Q: The target is cysteine desulfurase from Lactobacillaceae, possibly just one domain of it.

Target sequence: MAFAKENRLLGDNITYKINPSVKKFTLRDLGFNDTNAENFLYERSLDVNNPYGNGIRIKITFKNDLTGFKMSIVTGNGMQKVNIFKDEKHKSDVDQVRFILNNLIEREVIIEA

Starting minibinder: SEEEEEEEERNARYAFEFDRRLSRVLDEYGDEANEAALFRGARRVYRRFLRRARRRGGSRRLLRRLREDYEEALEYFRAHAAEVRAARQ

This is the structural model for those sequences.
Amino acid sequence: MAFAKENRLLGDNITYKINPSVKKFTLRDLGFNDTNAENFLYERSLDVNNPYGNGIRIKITFKNDLTGFKMSIVTGNGMQKVNIFKDEKHKSDVDQVRFILNNLIEREVIIEA
Amino acid sequence: SEEEEEEEERNARYAFEFDRRLSRVLDEYGDEANEAALFRGARRVYRRFLRRARRRGGSRRLLRRLREDYEEALEYFRAHAAEVRAARQ
Repeated sequence: MAFAKENRLLGDNITYKINPSVKKFTLRDLGFNDTNAENFLYERSLDVNNPYGNGIRIKITFKNDLTGFKMSIVTGNGMQKVNIFKDEKHKSDVDQVRFILNNLIEREVIIEA
Repeated sequence: SEEEEEEEERNARYAFEFDRRLSRVLDEYGDEANEAALFRGARRVYRRFLRRARRRGGSRRLLRRLREDYEEALEYFRAHAAEVRAARQ
């Protein structure tokens, strides 16, 4: 997936849009880190019981000029996309994703489309 | 055997580390206009892991797994690069 103003995770039915009010300060405060291209990357395990483990991860990247973002849920090694929405064994992962994304909404980083 | 199981576990951990490092290359370079940096970074990681595995006497199975993971990663990176190009049009 590429940078866009709106994004939907694989298998999700909710689309999110970049909030025009987003600030670089807010992204850094929320734990986004600068990449070599000066973009902002957030990456976390979805496993609340093992946050530093090798389980499924969410990645969210904002373009440096804040004109777009992208999101994905990937395997622990980062090399494959995962559809956490298609079966019940991932309910905890879905809850964690909603928690993370709702926090981004509250901090005026993204909006639900 | 127990020795074979332990070797397979070491190989799996090493391959996982390799895959994670390739994923980092994508995170750092995958969105640049110049795609060459992405593929140069991936090749550098592959060569480093391959050399390290050989120096440690890594099995032919491990070397084959690294090559297979690398080839799969390149397909993934090519698809990503195509998405980036399309988004710029």

A: Nothing here is measured in a lab; every structure and outcome is a computational prediction.

Q: The first candidate carries F16Y and D31A. Binder Phe16 rests against target Asn54, Gly76 and Asn77, while binder Asp31 touches target Phe3 and forms a salt bridge with Lys70. What is the expected outcome relative to the starting design?

A: Binding is likely much impaired, so neither mutation is kept. No reliable pose emerges. Alanine cannot form the salt bridge and tyrosine's hydroxyl may fit poorly, but their effects cannot be separated.

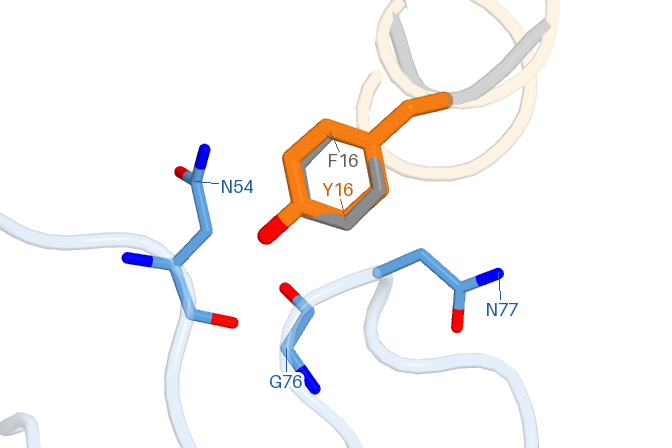
F16Y, overlaid on the earlier pose beside target Asn54, Gly76 and Asn77, with the old side chain gray, the new one orange and target residues blue. Each close-up shows one of several predicted models, with close polar atoms joined by dashes; some don't hold up in repeat predictions, and the text doesn't count them.

Q: Binder Asp19 hydrogen-bonds to target Asn77, and binder Arg24 has no steady contact. Is D19Q with R24Q a downgrade?

A: No, it is predicted to be a lateral move, and the starting design remains the running best. Gln19 keeps the hydrogen bond, suggesting that no charge is needed there, and Gln24 makes no lasting contact.

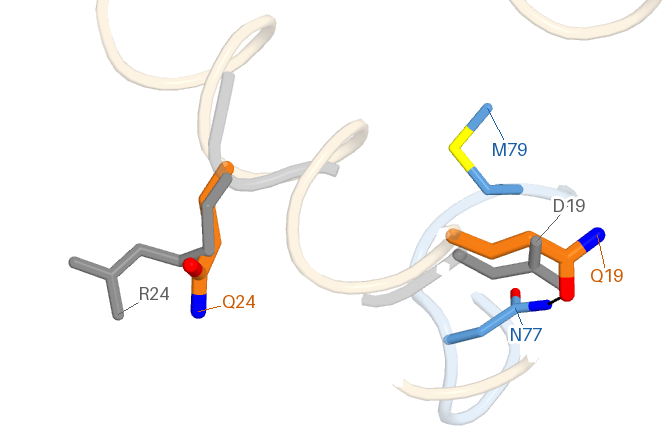
D19Q and R24Q, with target Asn77 and Met79.

Q: Suppose Y76I joins D19Q and R24Q. Binder Tyr76, on the third helix, only grazes target Met79 and Lys81. Does this weaken or strengthen the association?

A: It strengthens it greatly in the prediction, and all three mutations enter the running best. Ile76 packs against target Met79. Since the glutamines alone change little, Y76I makes the difference in this background, probably because a compact, branched hydrocarbon fits the methionine better than a bulky phenol.

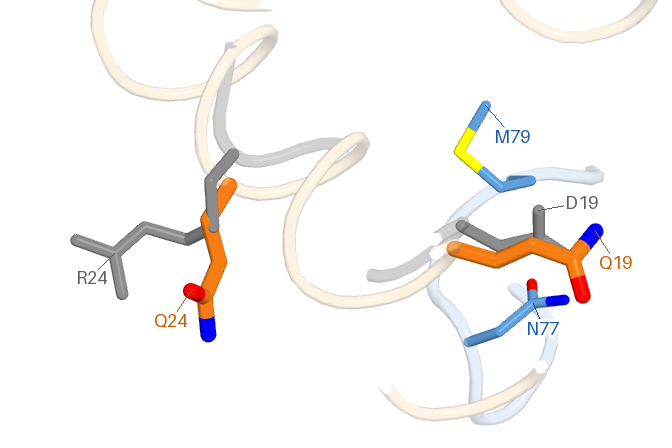
D19Q and R24Q in this candidate, with target Asn77 and Met79.

Q: What is expected of F16E, L22M and S23D? Binder Phe16 lies against the target's Asn77 region, and binder Leu22 brushes target Met79. Binder Ser23 bonds to the target's Asn77 backbone and touches Gly78 and Met79.

A: Binding is likely far weaker, so the running best stands. Glu16 only grazes target Asn54, and Met22 adds no packing. Asp23 pairs with target Lys59 but sits near Glu43, while binder Arg20 loses its bond to the target's Gly76 backbone. Repulsion and lost contacts may outweigh the new salt bridge.

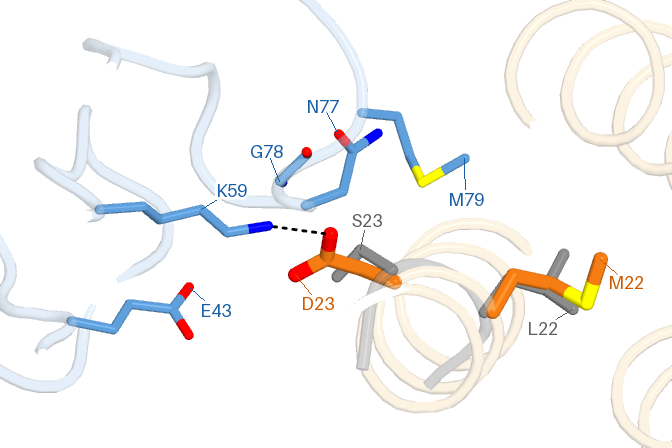
S23D and L22M, with target Glu43, Lys59, Asn77, Gly78 and Met79.

Q: Binder Tyr29 leans on target Asn36, and binder Ala73 just reaches target Met79. Would Y29P with A73R be a step down?

A: Yes, a large predicted one, and both are dropped. No dependable pose is found. Proline may disrupt the end of the first helix, or arginine may crowd the nonpolar contact at target Met79.

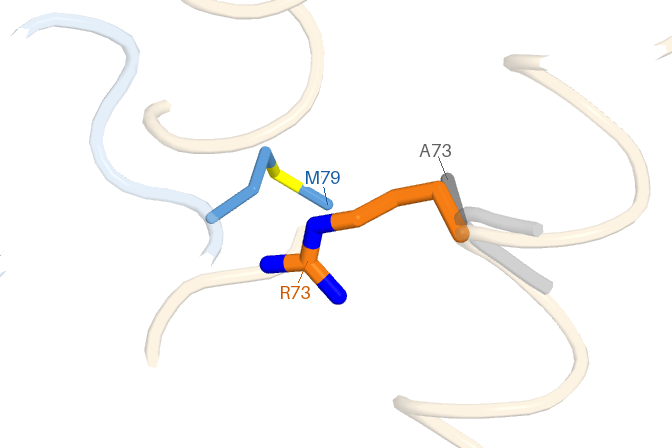
A73R, overlaid on the earlier pose near target Met79.

Q: Neither Glu17 nor Ala33 of the binder steadily touches the target. Do E17A and A33L weaken or strengthen binding?

A: Neither, by the prediction, and they are not adopted. Both positions stay out of contact, which probably explains the tolerance. Binder Arg20 trades its bond to the target's Gly76 backbone for a salt bridge with Glu43.

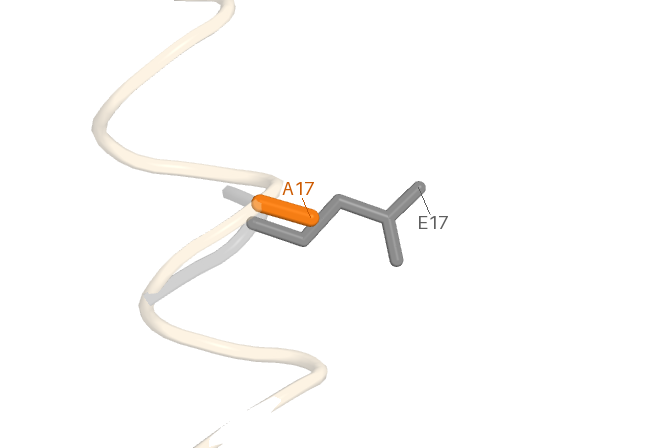
E17A, with no target residue close enough to draw.

Q: Binder Arg20 lies against target Arg57, despite their like charges, and bonds to the Gly76 backbone. Binder Asp27 pairs with target Lys59, touches Leu41 and sits near Glu43. How should R20M with D27E fare?

A: Likely far worse, so both are discarded. Met20 packs on target Arg57 and Asn77 without the backbone bond. Glu27 reaches target Lys59, Lys70 and Thr61, but binder Phe16 and Gln19 lose contacts with the target's Asn77 loop. That loop may matter more than extra salt bridges.

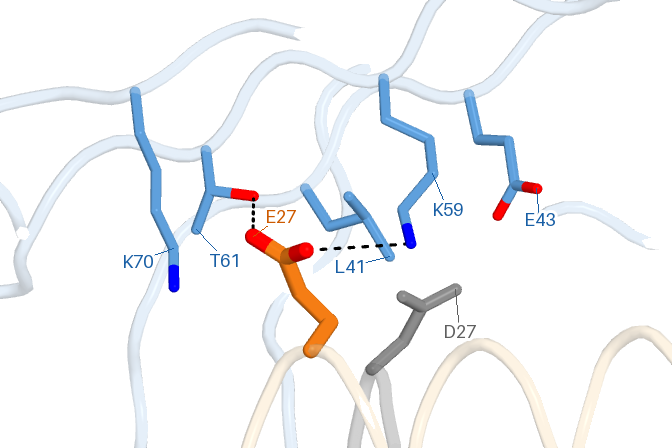
D27E, with target Leu41, Glu43, Lys59, Thr61 and Lys70.

Q: Is Y29H with I76D a downgrade? Binder Tyr29 touches target Asn36, and binder Ile76 touches target Met79.

A: Yes, a steep one in the prediction, and neither is kept. The pose shifts, His29 finds no steady partner, and binder Phe16 and Gln19 lose contacts at target Asn77. Asp76 bonds to target Gln80 and still touches Met79, but a carboxylate is probably a poor neighbor for methionine.

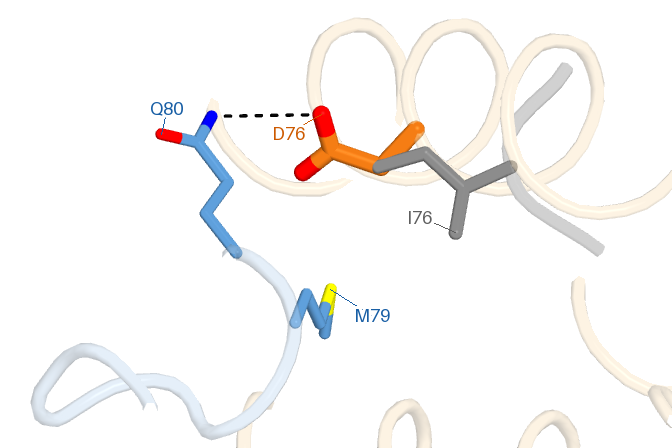
I76D, with target Met79 and Gln80.

Q: F16M and R20N replace two binder residues that touch target Gly76, one by packing and one by a backbone hydrogen bond. Is the association weaker or stronger?

A: It is predicted to be much weaker, leaving the running best unchanged. In a shifted pose, Met16 only skims target Tyr52 and Asn54, and Asn20 hardly reaches Glu43. Binder Gln19 and Ser23 lose their bonds to target Asn77, suggesting that this stretch of helix loses its hold.

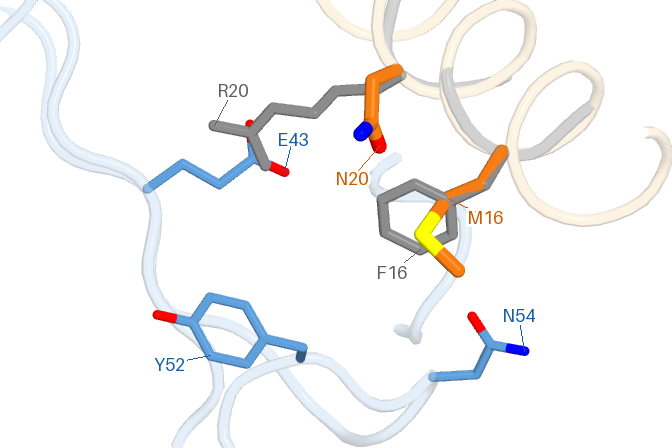
R20N and F16M, with the old binder overlaid on the new pose near target Glu43, Tyr52 and Asn54.

Q: Binder Glu28 bonds to the backbone of target Asn36, and binder Phe77 grazes target Met79. What is the outlook for E28M with F77Y?

A: Binding is likely much impaired, and both are set aside. Tyr77 remains marginal, Met28 has no steady contact, and binder Tyr29 leaves target Asn36. Losing a polar anchor at this end of the helix is a plausible cause.

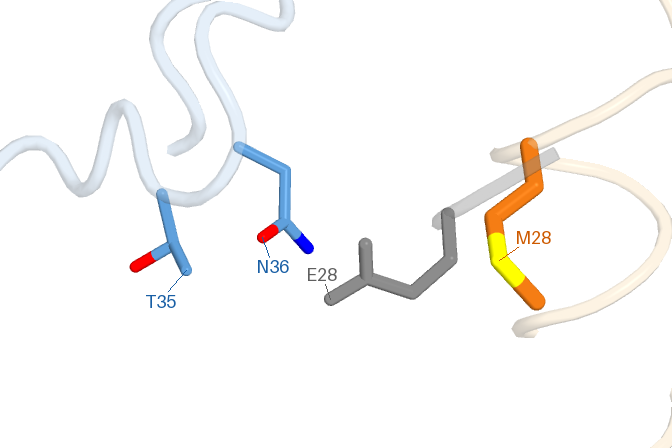
E28M, with target Thr35 and Asn36.

Q: F16R and E28A alter the binder's packing near target Asn77 and its bond to target Asn36. Should this count as a downgrade?

A: Yes, a large predicted loss, so neither carries forward. Arg16 only brushes target Asn54, Ala28 makes no steady contact, and binder Gln19 and Ser23 lose their bonds to target Asn77. Both ends of the contact strip seem to loosen.

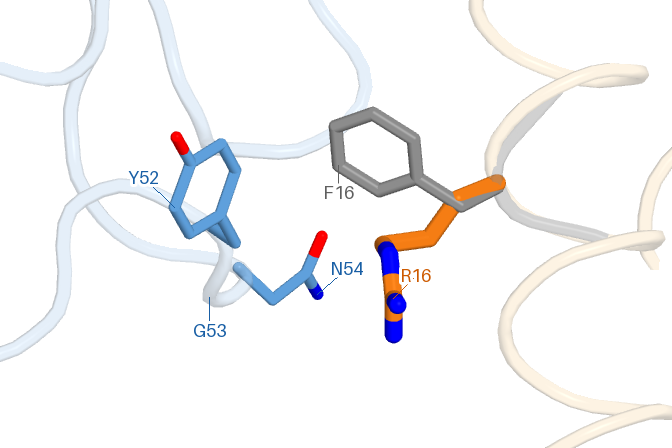
F16R, with the old binder overlaid on the new pose near target Tyr52, Gly53 and Asn54.

Q: Binder Phe16 still packs on target Asn54, Gly76 and Asn77, while binder Asp69 has no steady contact. Do F16V and D69A weaken or strengthen the association?

A: They are predicted to strengthen it, and both join the running best. Val16 touches those residues only lightly, and Ala69 touches none. The pose shifts: binder Gln19 reaches target Met79, and binder Ser23 bonds to target Lys59 and the Gly78 backbone. A small nonpolar residue may let the helix settle differently, though D69A could contribute.

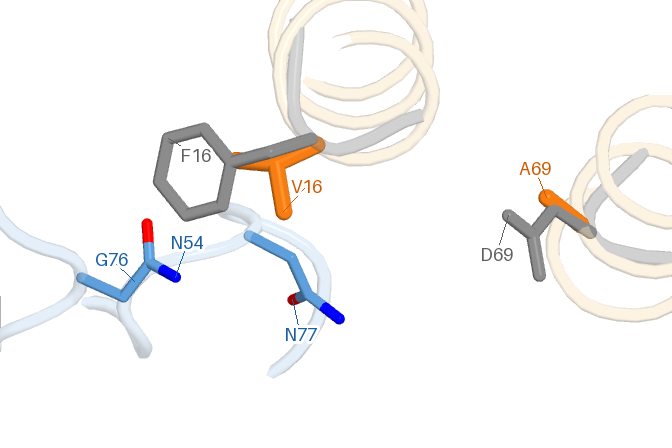
F16V and D69A, with the old binder overlaid on the new pose near target Asn54, Gly76 and Asn77.

Q: Binder Gln19 now bonds to target Asn77 and, like binder Ile76, packs on target Met79. What is expected from Q19N with I76Y?

A: Likely far weaker binding, so both are rejected. The shorter Asn19 touches target Asn77 but loses the hydrogen bond and the Met79 contact. Tyr76 does touch target Met79, yet the earlier comparison suggests isoleucine suits it better.

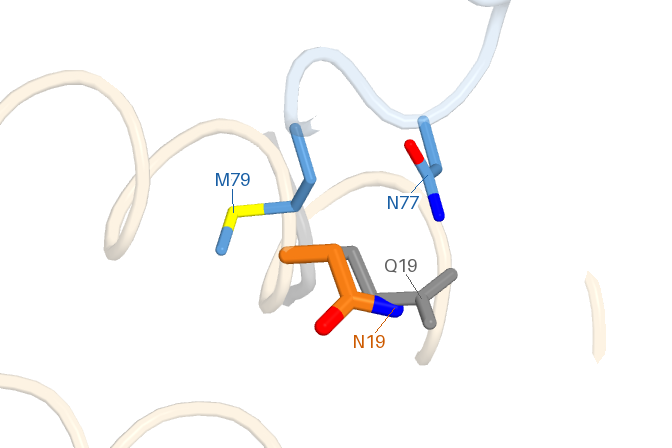
Q19N, with target Asn77 and Met79.

Q: Binder Arg20 bonds to the target's Gly53 and Gly76 backbones, while binder Asp27 and Asp31 pair with target Lys59 and Lys70, respectively. Is combining R20S, D27Q and D31Q a step down?

A: Yes, a major one as predicted, and none is retained. No trustworthy pose appears. Serine lacks arginine's reach and glutamines cannot form salt bridges, so several anchors probably go at once.

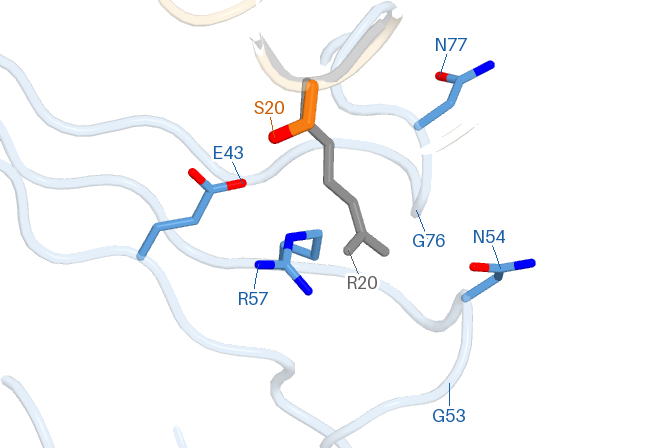
R20S, overlaid on the earlier pose near target Glu43, Gly53, Asn54, Arg57, Gly76 and Asn77.

Q: Binder Leu26 only skims target Lys70, and binder Ala73 skims target Met79. Do L26F and A73I tighten or loosen binding?

A: They loosen it greatly in the prediction, and the running best stays. Both new side chains pack on target Met79, but binder Gln19 loses that contact and binder Arg20 loses target Gly76 and Asn77. Extra bulk may displace more useful interactions.

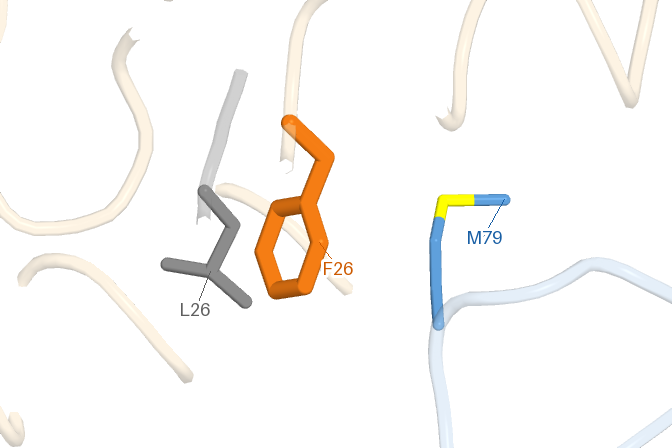
L26F, with target Met79.

Q: Binder Tyr29 now rests on target Ala37, and binder Arg48 grazes target Asn36. How are Y29V and R48L expected to compare?

A: Likely comparable to the running best, and they are not taken up. Neither new residue makes steady contact, so the tyrosine's packing seems dispensable in this pose.

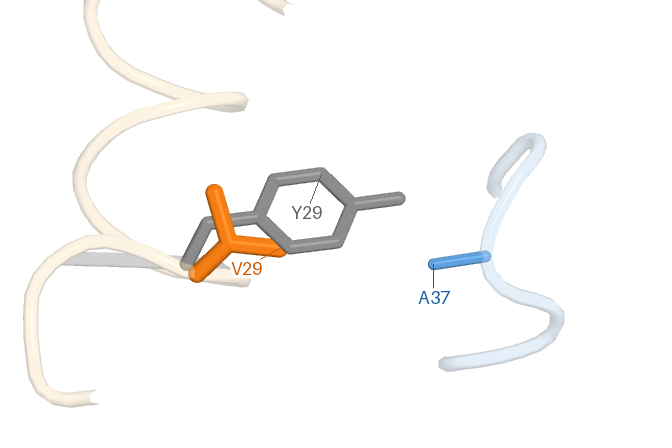
Y29V, with target Ala37.

Q: R20H and I76A change the binder's links to the target's glycine backbones and to Met79. Is that a downgrade?

A: Yes, a large predicted one, and both are left behind. His20 keeps target Arg57 and Gly76 but not Gly53 or Asn77. Ala76 still touches target Met79, while binder Ser23 loses its bonds to target Lys59 and Gly78. The smaller side chains may support the pose less well.

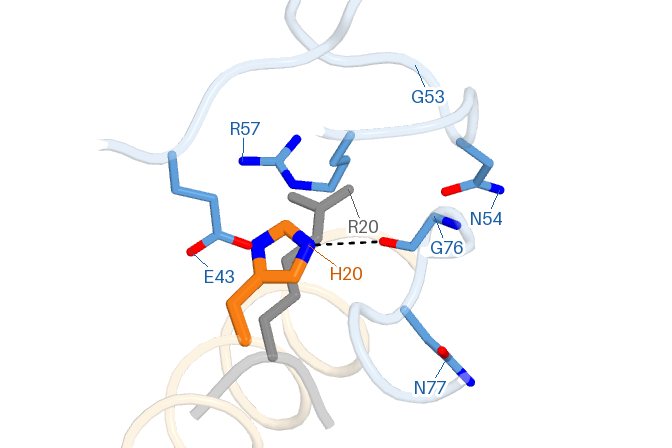
R20H, with target Glu43, Gly53, Asn54, Arg57, Gly76 and Asn77.

Q: Binder Arg21 and Val45 have no steady target contacts. Do R21M and V45T weaken or strengthen the association?

A: They are predicted to strengthen it, and both are kept. Neither new residue makes steady contact, but binder Gln24 gains bonds to target Lys59 and Thr61, and binder Glu28 packs on target Asn39. The effect appears indirect, and the contacts do not explain how it arises.

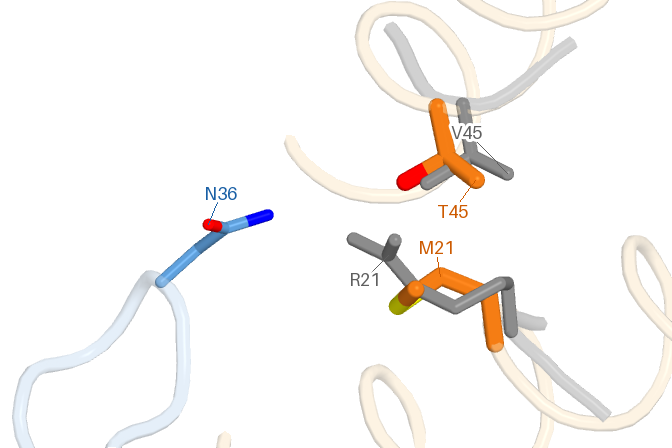
R21M and V45T, with target Asn36.

Q: Which design is best overall?

A: This last one, predicted to bind far better than the start. It carries F16V, D19Q, R21M, R24Q, V45T, D69A and Y76I.

Final sequence: SEEEEEEEERNARYAVEFQRMLSQVLDEYGDEANEAALFRGARRTYRRFLRRARRRGGSRRLLRRLREAYEEALEIFRAHAAEVRAARQ

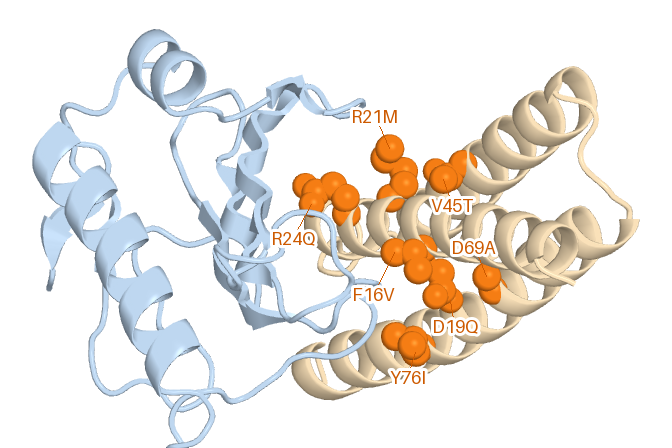
The final complex, target pale blue and binder pale orange, with side chains that differ from the start as orange spheres.

Q: What does this target want from a binder?

A: The predictions favor a largely polar first helix. Along the target's Gly76 to Met79 loop, they favor a small nonpolar binder Val16, a Gln19 long enough to bond to target Asn77, and an Arg20 that reaches the loop's backbone. Binder Ser23, Gln24 and Asp27 supply hydrogen bonds and negative charge around target Lys59. Binder Glu28 bonds to target Thr35 and Asn39, and binder Asp31 pairs with target Lys70. On the third helix, Ile76 against target Met79 has the clearest support, since only that mutation's effect is isolated.

More tentatively, the predictions argue against charge at binder positions 16, 23 and 76, replacing Arg20, removing the acidic anchors, proline at 29, and crowding target Met79. New contacts seldom appear to pay when they loosen the hold on the target's Asn77 loop.